# Reading a nanobody interface on a ferredoxin-domain protein

The target is a (2Fe-2S) ferredoxin domain-containing protein from Planctomycetota.

Target sequence: MTSDQDSAAPAAPLTTKVKPPAQILFCKGCCCGKTERGLPEVPVDRLKAIWKSEKLNKGVQLTISGCLGPCDLPNVAVVVTPQGTEWYGRLDGDAHYDAIIDWARACLAEGSALPMPKSLEPNRFERF

Starting nanobody, with both chains numbered sequentially as shown: QVQLQESGGGLVQAGGSLRLSCAASGRTDSIFSMGWFRQAPGKEREFVAAITLRRGFTYDADSVKGRFAISRDNAKNTVYLQMNSLKPEDTAVYYCAALESPYGFLSAEGYDYWGQGTQVTVSS

A model of the two together, with the target as the first chain:
């Protein structure tokens, strides 16, 4: 009993060696970071510098994305984990970005995706 | 409900070494991280090093990286700061601190409990 069905078993899923416990995507484009339109800055250079100097990508992968869609809530970030996605909007100023950086530090130190600090709960929204 | 006691400070010549200790007592099972901060006269308290107690993950300030090493002994509820290649600019009161939250462990503002401090003086 060998048949083409036996030889046509599904291919193994693709894998990757780079498996941080979380990813965060910051919207940059459309409305996000458009200070020329009076909208809040996305501190891309600061985020990249901290992620590099503290090697935070091992805990939380940093991605600076183009537009993520919710143009009525600048500035937007999305957290992606094995448990799903969380959407944050109206990010504005150092207090919000400092909380996100502290969250990323905690994820790196624990080796797992931790909840976002409670100070950002008002910024959470349902995308879908 | 957490008390911290530093020891090991003193006077040392530049290039020398000291080892600071911080013993924690009380409800130590709630502590996420312990750290060392320092304050020189006329300056703001600054971060030196931190360690997370569950996984032993460490952070060092750039000013001490490669010279200072934080470590822990969970059986004794104690953290240590090994300070090597000491410079006169390391002169300060060194404070041990403990934090229950996983957030803000690189910032003095986030820490819940503080020791009384121990003086480190580095002569040139």
């Amino acid at each position: 009993m060998t048949s083409d069905q036996d030889s046509a078993a599904p291919a193994a899923p693709l894998t990757t060696k780079v498996k941080p416990p979380a990813q965060i995507l910051f919207c940059k484009g459309c409305c996000c970071g458009k200070t020329e339109r009076g909208l809040p800055e996305v501190p891309v250079d600061r985020l990249k510098a901290i992620w590099k100097s503290e090697k935070l990508n091992k805990g939380v992968q940093l991605t600076i994305s183009g537009c993520l869609g919710p143009c009525d809530l600048p500035n937007v970030a999305v957290v992606v984990t094995p448990q799903g996605t969380e959407w944050y909007g109206r990010l504005d100023g150092d207090a919000h970005y400092d909380a996100i950086i502290d969250w990323a530090r905690a994820c790196l130190a624990e080796g797992s995706a931790l909840p976002m600090p409670k100070s950002l709960e008002p910024n959470r929204f349902e995308r879908f | 409900q957490v008390q911290l006691q530093e020891s090991g400070g003193g006077l040392v010549q530049a290039g020398g070494s000291l080892r600071l200790s911080c013993a924690a007592s009380g409800r130590t099972d709630s502590i996420f991280s312990m750290g060392w901060f320092r304050q020189a006269p006329g300056k703001e308290r600054e971060f030196v090093a931190a360690i997370t107690l569950r996984r032993g993950f460490t952070y060092d300030a750039d000013s001490v990286k490669g010279r200072f090493a934080i470590s822990r002994d969970n059986a004794k509820n104690t953290v240590y700061l090994q300070m090597n290649s000491l410079k006169p600019e390391d002169t300060a009161v060194y404070y041990c601190a403990a934090l229950e939250s996983p957030y803000g462990f690189l910032s003095a503002e986030g820490y819940d409990y503080w020791g009384q401090g121990t003086q480190v003086t580095v002569s040139s």

Every structure and every outcome below is a computer model's opinion of the interface; none was measured at the bench.

## CDR2 and CDR3 against the target's helices

What happens when two CDR2 positions and one CDR3 position change together, as F57P+Y59W+G104W?

The variant outperforms the parent in silico and becomes the new parent. In the starting design, Phe57 packs against the target's Leu108 and Ala109, while Tyr59 and Gly104 make only marginal contact. Pro57 keeps little more than a brush with Ala109. Trp59, however, packs against target Glu54, Arg105 and Leu108 and hydrogen-bonds to Glu54, and Trp104 covers Asp98, Ala99 and Asp102, with its own backbone hydrogen-bonding to Asp102. The likely reason is that two large aromatic rings bury more surface than the side chains they replace, though this variant cannot divide the credit among the three substitutions.

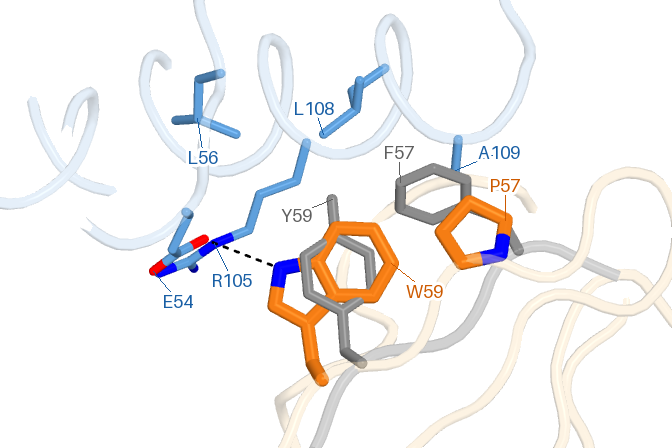
Close-up of Y59W and F57P, with the old side chains gray, the new ones orange and target residues Glu54, Leu56, Arg105, Leu108 and Ala109 blue. Here and below, any dashes link polar atoms that lie close in one sampled model; some don't hold up in repeat predictions, and the text doesn't count them.

How does the new parent respond to F32D+R54E+Y103I, one substitution in each CDR?

It underperforms by a wide margin in silico, and the parent stays. The model no longer places the binder with confidence. In the parent, Phe32 packs on target Ala109, Arg54 forms a salt bridge with Glu110, and Tyr103 packs on Ala106 and Pro117 while its side chain hydrogen-bonds to the backbone of Pro115. Two of the substitutions bring negative charge close to the target's Glu110, so repulsion is a plausible cause, but the loss of Tyr103 is mixed in with it.

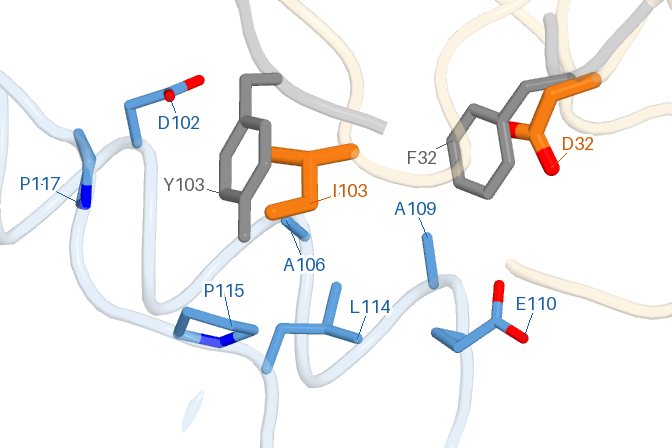
Close-up of Y103I and F32D laid onto the earlier design's pose, with target residues Asp102, Ala106, Ala109, Glu110, Leu114, Pro115 and Pro117.

Can smaller side chains serve in CDR2 and CDR3, as in T52S+W59G+W104H?

This variant also underperforms the parent by a wide margin in silico, so nothing is carried forward. The predicted pose dissolves. Thr52 had packed on the target's Ala109, Trp59 on Glu54, Arg105 and Leu108, and Trp104 on Asp98, Ala99 and Asp102. Glycine has no side chain with which to replace a tryptophan, so lost packing probably contributes. Which of the three changes matters most remains open.

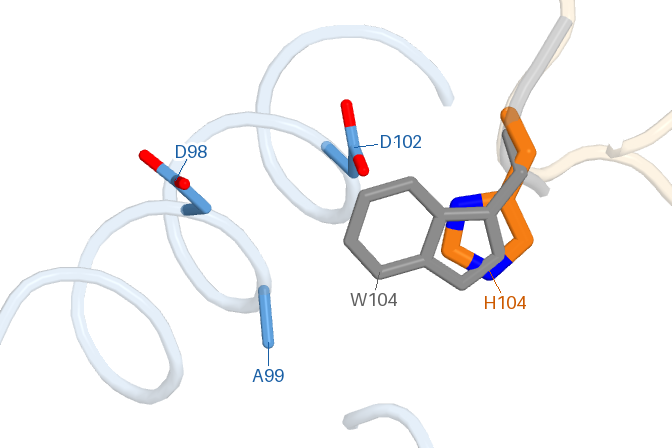
Close-up of W104H, with target residues Asp98, Ala99 and Asp102.

What of R55N in CDR2 combined with P102L and Y103H in CDR3?

R55N+P102L+Y103H underperforms far below the parent in silico, and the parent is unchanged. Again the binder has no trustworthy placement. The parent's Arg55 packs on target Glu110 and Gly111, Pro102 packs on Leu114, and Tyr103 reaches Ala106, Pro117 and the backbone of Pro115. Asparagine is shorter than arginine and uncharged, which may weaken the hold near Glu110; the other two substitutions could be equally to blame.

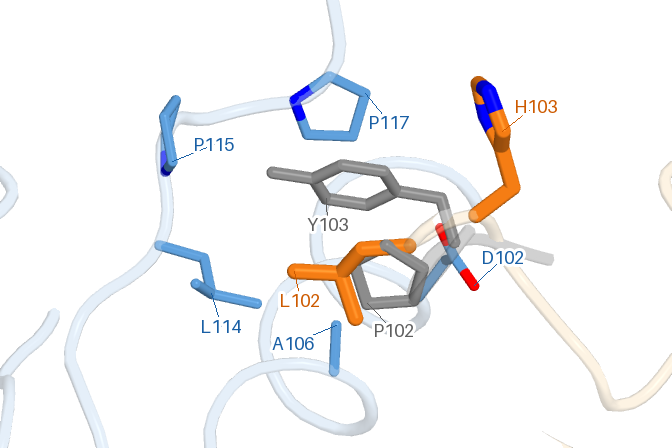
Close-up of Y103H and P102L laid onto the earlier design's pose, with target residues Asp102, Ala106, Leu114, Pro115 and Pro117.

Position 106, late in CDR3, is next: does a phenylalanine, L106F, do the work of leucine?

On its own this substitution underperforms the parent by a wide margin in silico, and Leu106 is kept. The parent's leucine packs on the target's Arg105, whereas the phenylalanine variant yields no dependable pose. Both side chains are hydrophobic, so the difference may lie in size, with the bulkier ring fitting poorly. The lost pose leaves no new contacts to test that idea.

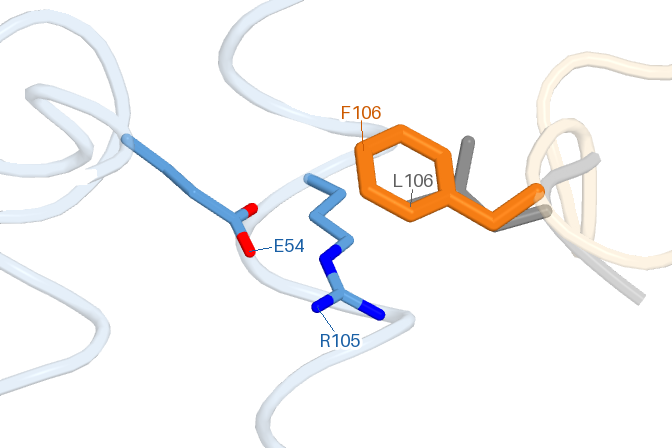
Close-up of L106F, with target residues Glu54 and Arg105.

And if one arginine and two aromatics give way to smaller, uncharged residues, as R54T+Y103L+F105L?

The result underperforms the parent heavily in silico, and the parent stands. The interface is no longer confidently modelled. Arg54 had its salt bridge with target Glu110, Tyr103 its packing and its hydrogen bond to the backbone of Pro115, and Phe105 its packing on Arg105 and Ala109. Threonine cannot carry the charge, and leucine offers neither an aromatic ring nor a polar group. Any of these losses could matter, and the variant does not separate them.

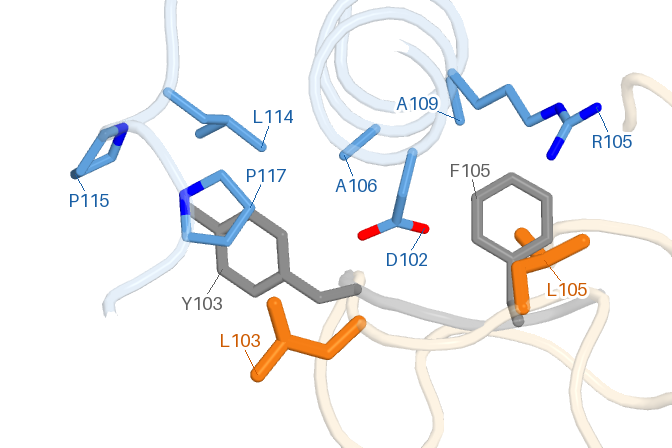
Close-up of Y103L and F105L laid onto the earlier design's pose, with target residues Asp102, Arg105, Ala106, Ala109, Leu114, Pro115 and Pro117.

## The middle of CDR2, beside Leu108 and Glu110

What does P57L in CDR2 do when paired with A108V in CDR3?

P57L+A108V outperforms the parent in silico and replaces it. Pro57 scarcely met the target's Ala109; Leu57 packs on Leu108, a match of two hydrophobic side chains that plausibly helps. Position 108 of the binder has no steady target contact before or after, so the contacts offer no role for Val108, though it was not tested alone. Nearby, Phe32 adds packing on Glu110 and Arg55 turns to hydrogen-bond with the backbone of Leu108, while Arg54 gives up its salt bridge with Glu110.

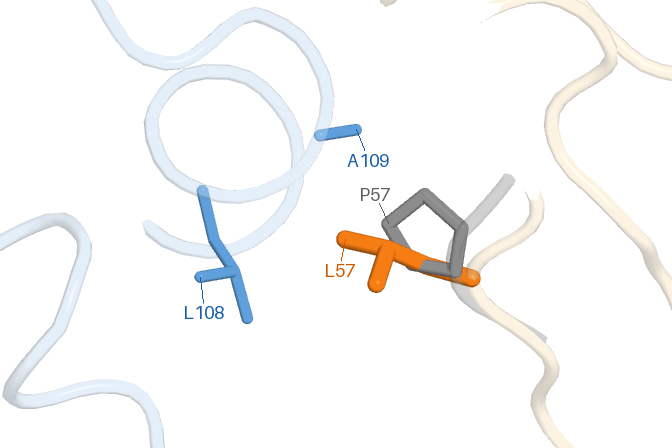
Close-up of P57L, with target residues Leu108 and Ala109.

With the salt bridge absent from the parent, does Arg54 still need to be an arginine, or will R54N do?

The variant performs level with the parent in silico, so the parent is retained. Arg54 hydrogen-bonds to the backbone of the target's Glu110; Asn54 makes only slight contact with Ala109 and Glu110. That one hydrogen bond therefore seems to add little to the predicted strength of this interface, perhaps because its neighbors already hold the area.

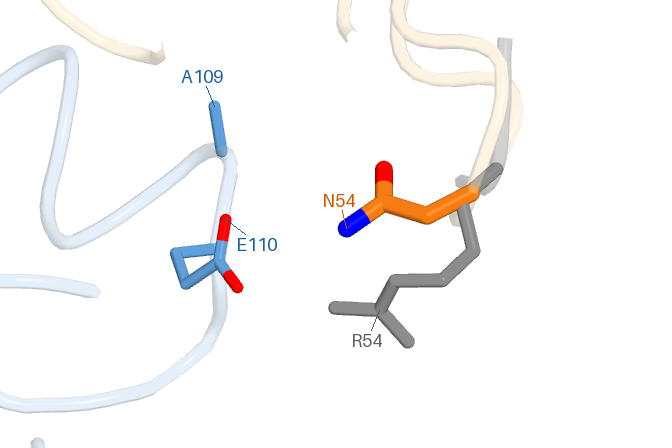
Close-up of R54N, with target residues Ala109 and Glu110.

## The tip of CDR3 and the second CDR2 arginine

How much rests on the CDR3 tryptophan, tested alone by W104G?

The variant underperforms the parent in silico, and Trp104 stays. Its packing on target Asp98, Ala99 and Asp102 disappears, along with the backbone hydrogen bond to Asp102, and Phe105 lets go of Ala109. Arg54 regains a salt bridge with Glu110, yet this does not make up the difference. Since glycine brings back the starting residue, the comparison suggests that the tryptophan's bulk earned at least part of the first variant's gain.

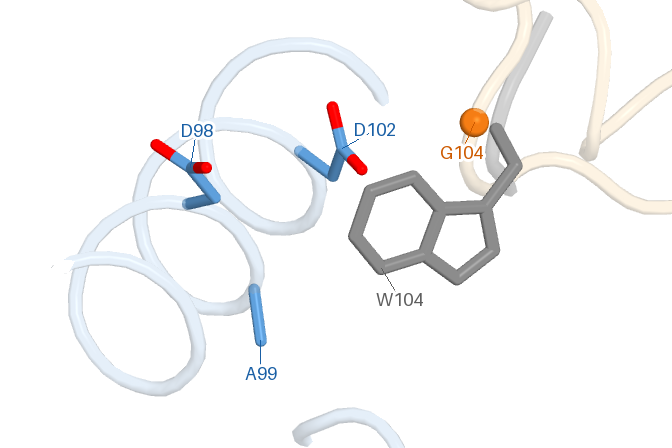
Close-up of W104G, with target residues Asp98, Ala99 and Asp102.

Arg55 sits one place after Arg54; what follows from removing its side chain with R55G?

The variant underperforms by a wide margin in silico, and the parent remains. Arg55's side chain hydrogen-bonds to the backbone of target Leu108, which glycine cannot do, and the model finds no confident pose without it. The two neighboring arginines are thus not equivalent in the predictions. Glycine's added flexibility might also play a part.

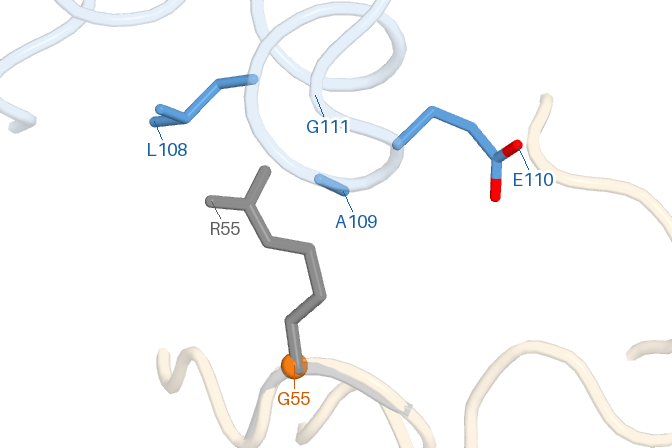
Close-up of R55G laid onto the earlier design's pose, with target residues Leu108, Ala109, Glu110 and Gly111.

Can a long, flexible hydrophobic side chain stand in for the CDR3 tyrosine, as in Y103M?

It underperforms the parent by a wide margin in silico, so Tyr103 is kept. The tyrosine packs on target Ala106, Leu114 and Pro117 and hydrogen-bonds to the backbone of Pro115. Met103 keeps Pro117 but shifts toward Asp102 and the target's Trp103, and the hydrogen bond is gone. Methionine lacks tyrosine's hydroxyl, which probably explains part of the fall.

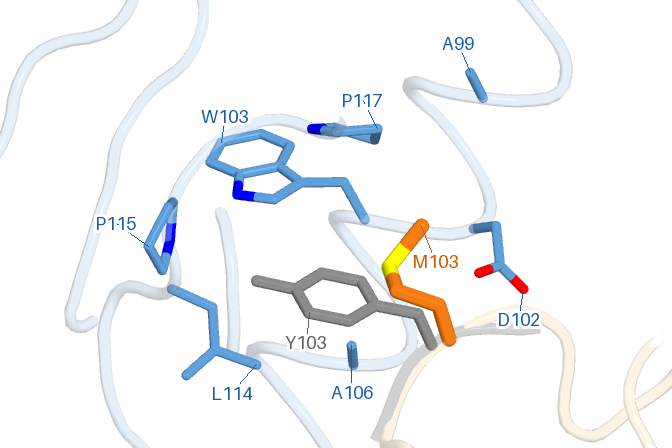
Close-up of Y103M, with target residues Ala99, Asp102, Trp103, Ala106, Leu114, Pro115 and Pro117.

## CDR1 beside Ala109 and Glu110

What if CDR1 gains a larger ring while the second arginine becomes aromatic, F32W+R55Y?

The pair underperforms far below the parent in silico and is not carried forward. Trp32 still packs on target Ala109 and adds a hydrogen bond to Glu110, and Arg54 regains its salt bridge there. Tyr55, however, makes only slight contact with Ala109 and Glu110, and Arg55's hydrogen bond to the backbone of Leu108 is lost. That loss is a likely contributor, in keeping with R55G, but Trp32 cannot be cleared.

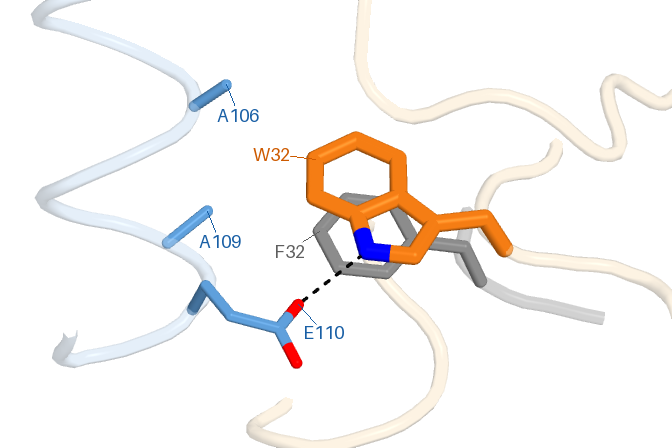
Close-up of F32W, with target residues Ala106, Ala109 and Glu110.

Does the interface accept two smaller, polar side chains, F32H in CDR1 and Y103T in CDR3?

F32H+Y103T underperforms the parent by a wide margin in silico, and the parent holds. No reliable pose emerges. Phe32's packing on target Ala109 and Glu110 is at stake, as are Tyr103's contacts with Ala106, Leu114, Pro115 and Pro117. Threonine is much smaller than tyrosine and has no ring, so lost packing at 103 is a reasonable suspect; histidine's share is unknown.

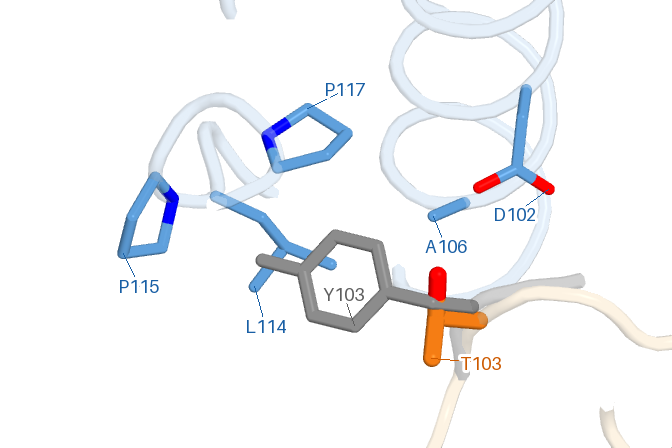
Close-up of Y103T laid onto the earlier design's pose, with target residues Asp102, Ala106, Leu114, Pro115 and Pro117.

Is it enough for position 32 to be hydrophobic, as F32I asks?

The variant underperforms far below the parent in silico, and Phe32 remains. Phenylalanine packs on target Ala109 and Glu110; with isoleucine the confident pose is lost. Isoleucine is greasy but not aromatic, so the flat ring itself appears to matter here.

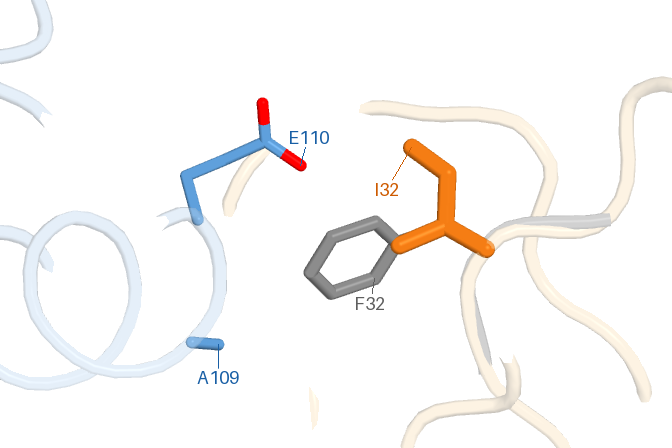
Close-up of F32I laid onto the earlier design's pose, with target residues Ala109 and Glu110.

What if the ring stays and gains a hydroxyl, F32Y?

This variant outperforms the parent in silico and becomes the new parent. Tyr32 packs on target Glu110 but gives up Ala109. Around it, Arg54 packs on Glu110 and forms a salt bridge with it, and Arg55 packs on Ala109. A ring with a polar edge may simply sit more comfortably beside a charged glutamate, although no hydrogen bond from Tyr32 is modelled.

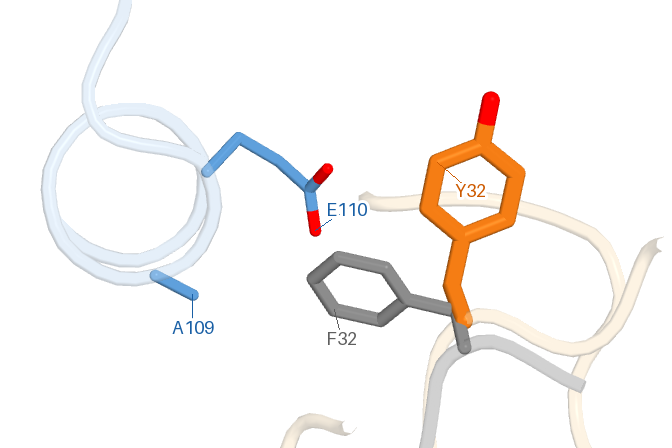
Close-up of F32Y, with target residues Ala109 and Glu110.

## The CDR3 phenylalanine near Arg105

Does position 105 need its ring, or will the branched side chain of F105I suffice?

F105I underperforms the parent in silico, and the parent is kept. Ile105 still packs on target Arg105 but loses Ala109, and two neighbors retreat as well: Arg55 from Ala109 and Trp59 from Leu108. Isoleucine is smaller than phenylalanine and probably covers less of this surface.

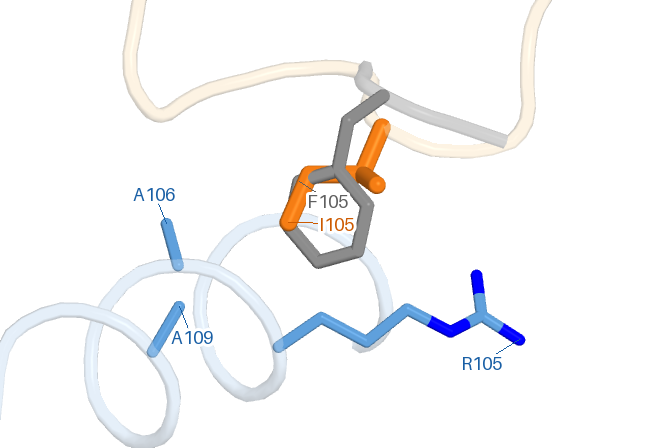
Close-up of F105I, with target residues Arg105, Ala106 and Ala109.

The best design overall is therefore the F32Y variant, which differs from the starting nanobody by F32Y+F57L+Y59W+G104W+A108V. It far outperforms that start in silico, with a confidently predicted interface.

Final nanobody: QVQLQESGGGLVQAGGSLRLSCAASGRTDSIYSMGWFRQAPGKEREFVAAITLRRGLTWDADSVKGRFAISRDNAKNTVYLQMNSLKPEDTAVYYCAALESPYWFLSVEGYDYWGQGTQVTVSS

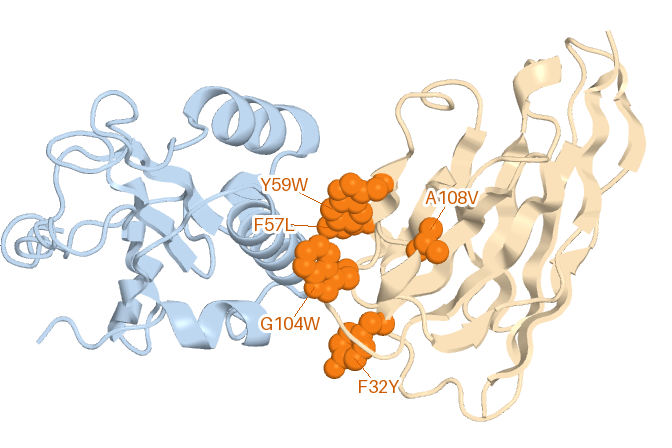
The whole final complex, with the target pale blue, the binder pale orange and the side chains that differ from the start shown as orange spheres.

## What this target wants from a binder

The predictions favor a broad aromatic surface in CDR3. Position 103 should be tyrosine, which combines packing on Ala106, Leu114 and Pro117 with a hydrogen bond to the backbone of Pro115; no replacement tried there succeeds, and methionine fails alone. Position 104 favors tryptophan against Asp98, Ala99 and Asp102, and position 105 favors phenylalanine over isoleucine. At 106, leucine is preferred to phenylalanine, so bigger is not always better.

In CDR2, position 55 wants arginine, while position 54 tolerates asparagine; a salt bridge with Glu110 also appears in several poorly ranked variants, so it is no guarantee of predicted success. Leucine at 57 and tryptophan at 59 look favorable, but both arrived in company. In CDR1, position 32 favors tyrosine over phenylalanine, and isoleucine fails.

What to avoid is stripping away the aromatic residues of CDR1 and CDR3 or the arginine at 55. Adding negative charge beside Glu110 also looks unwise, though that was tried only alongside the loss of Tyr103.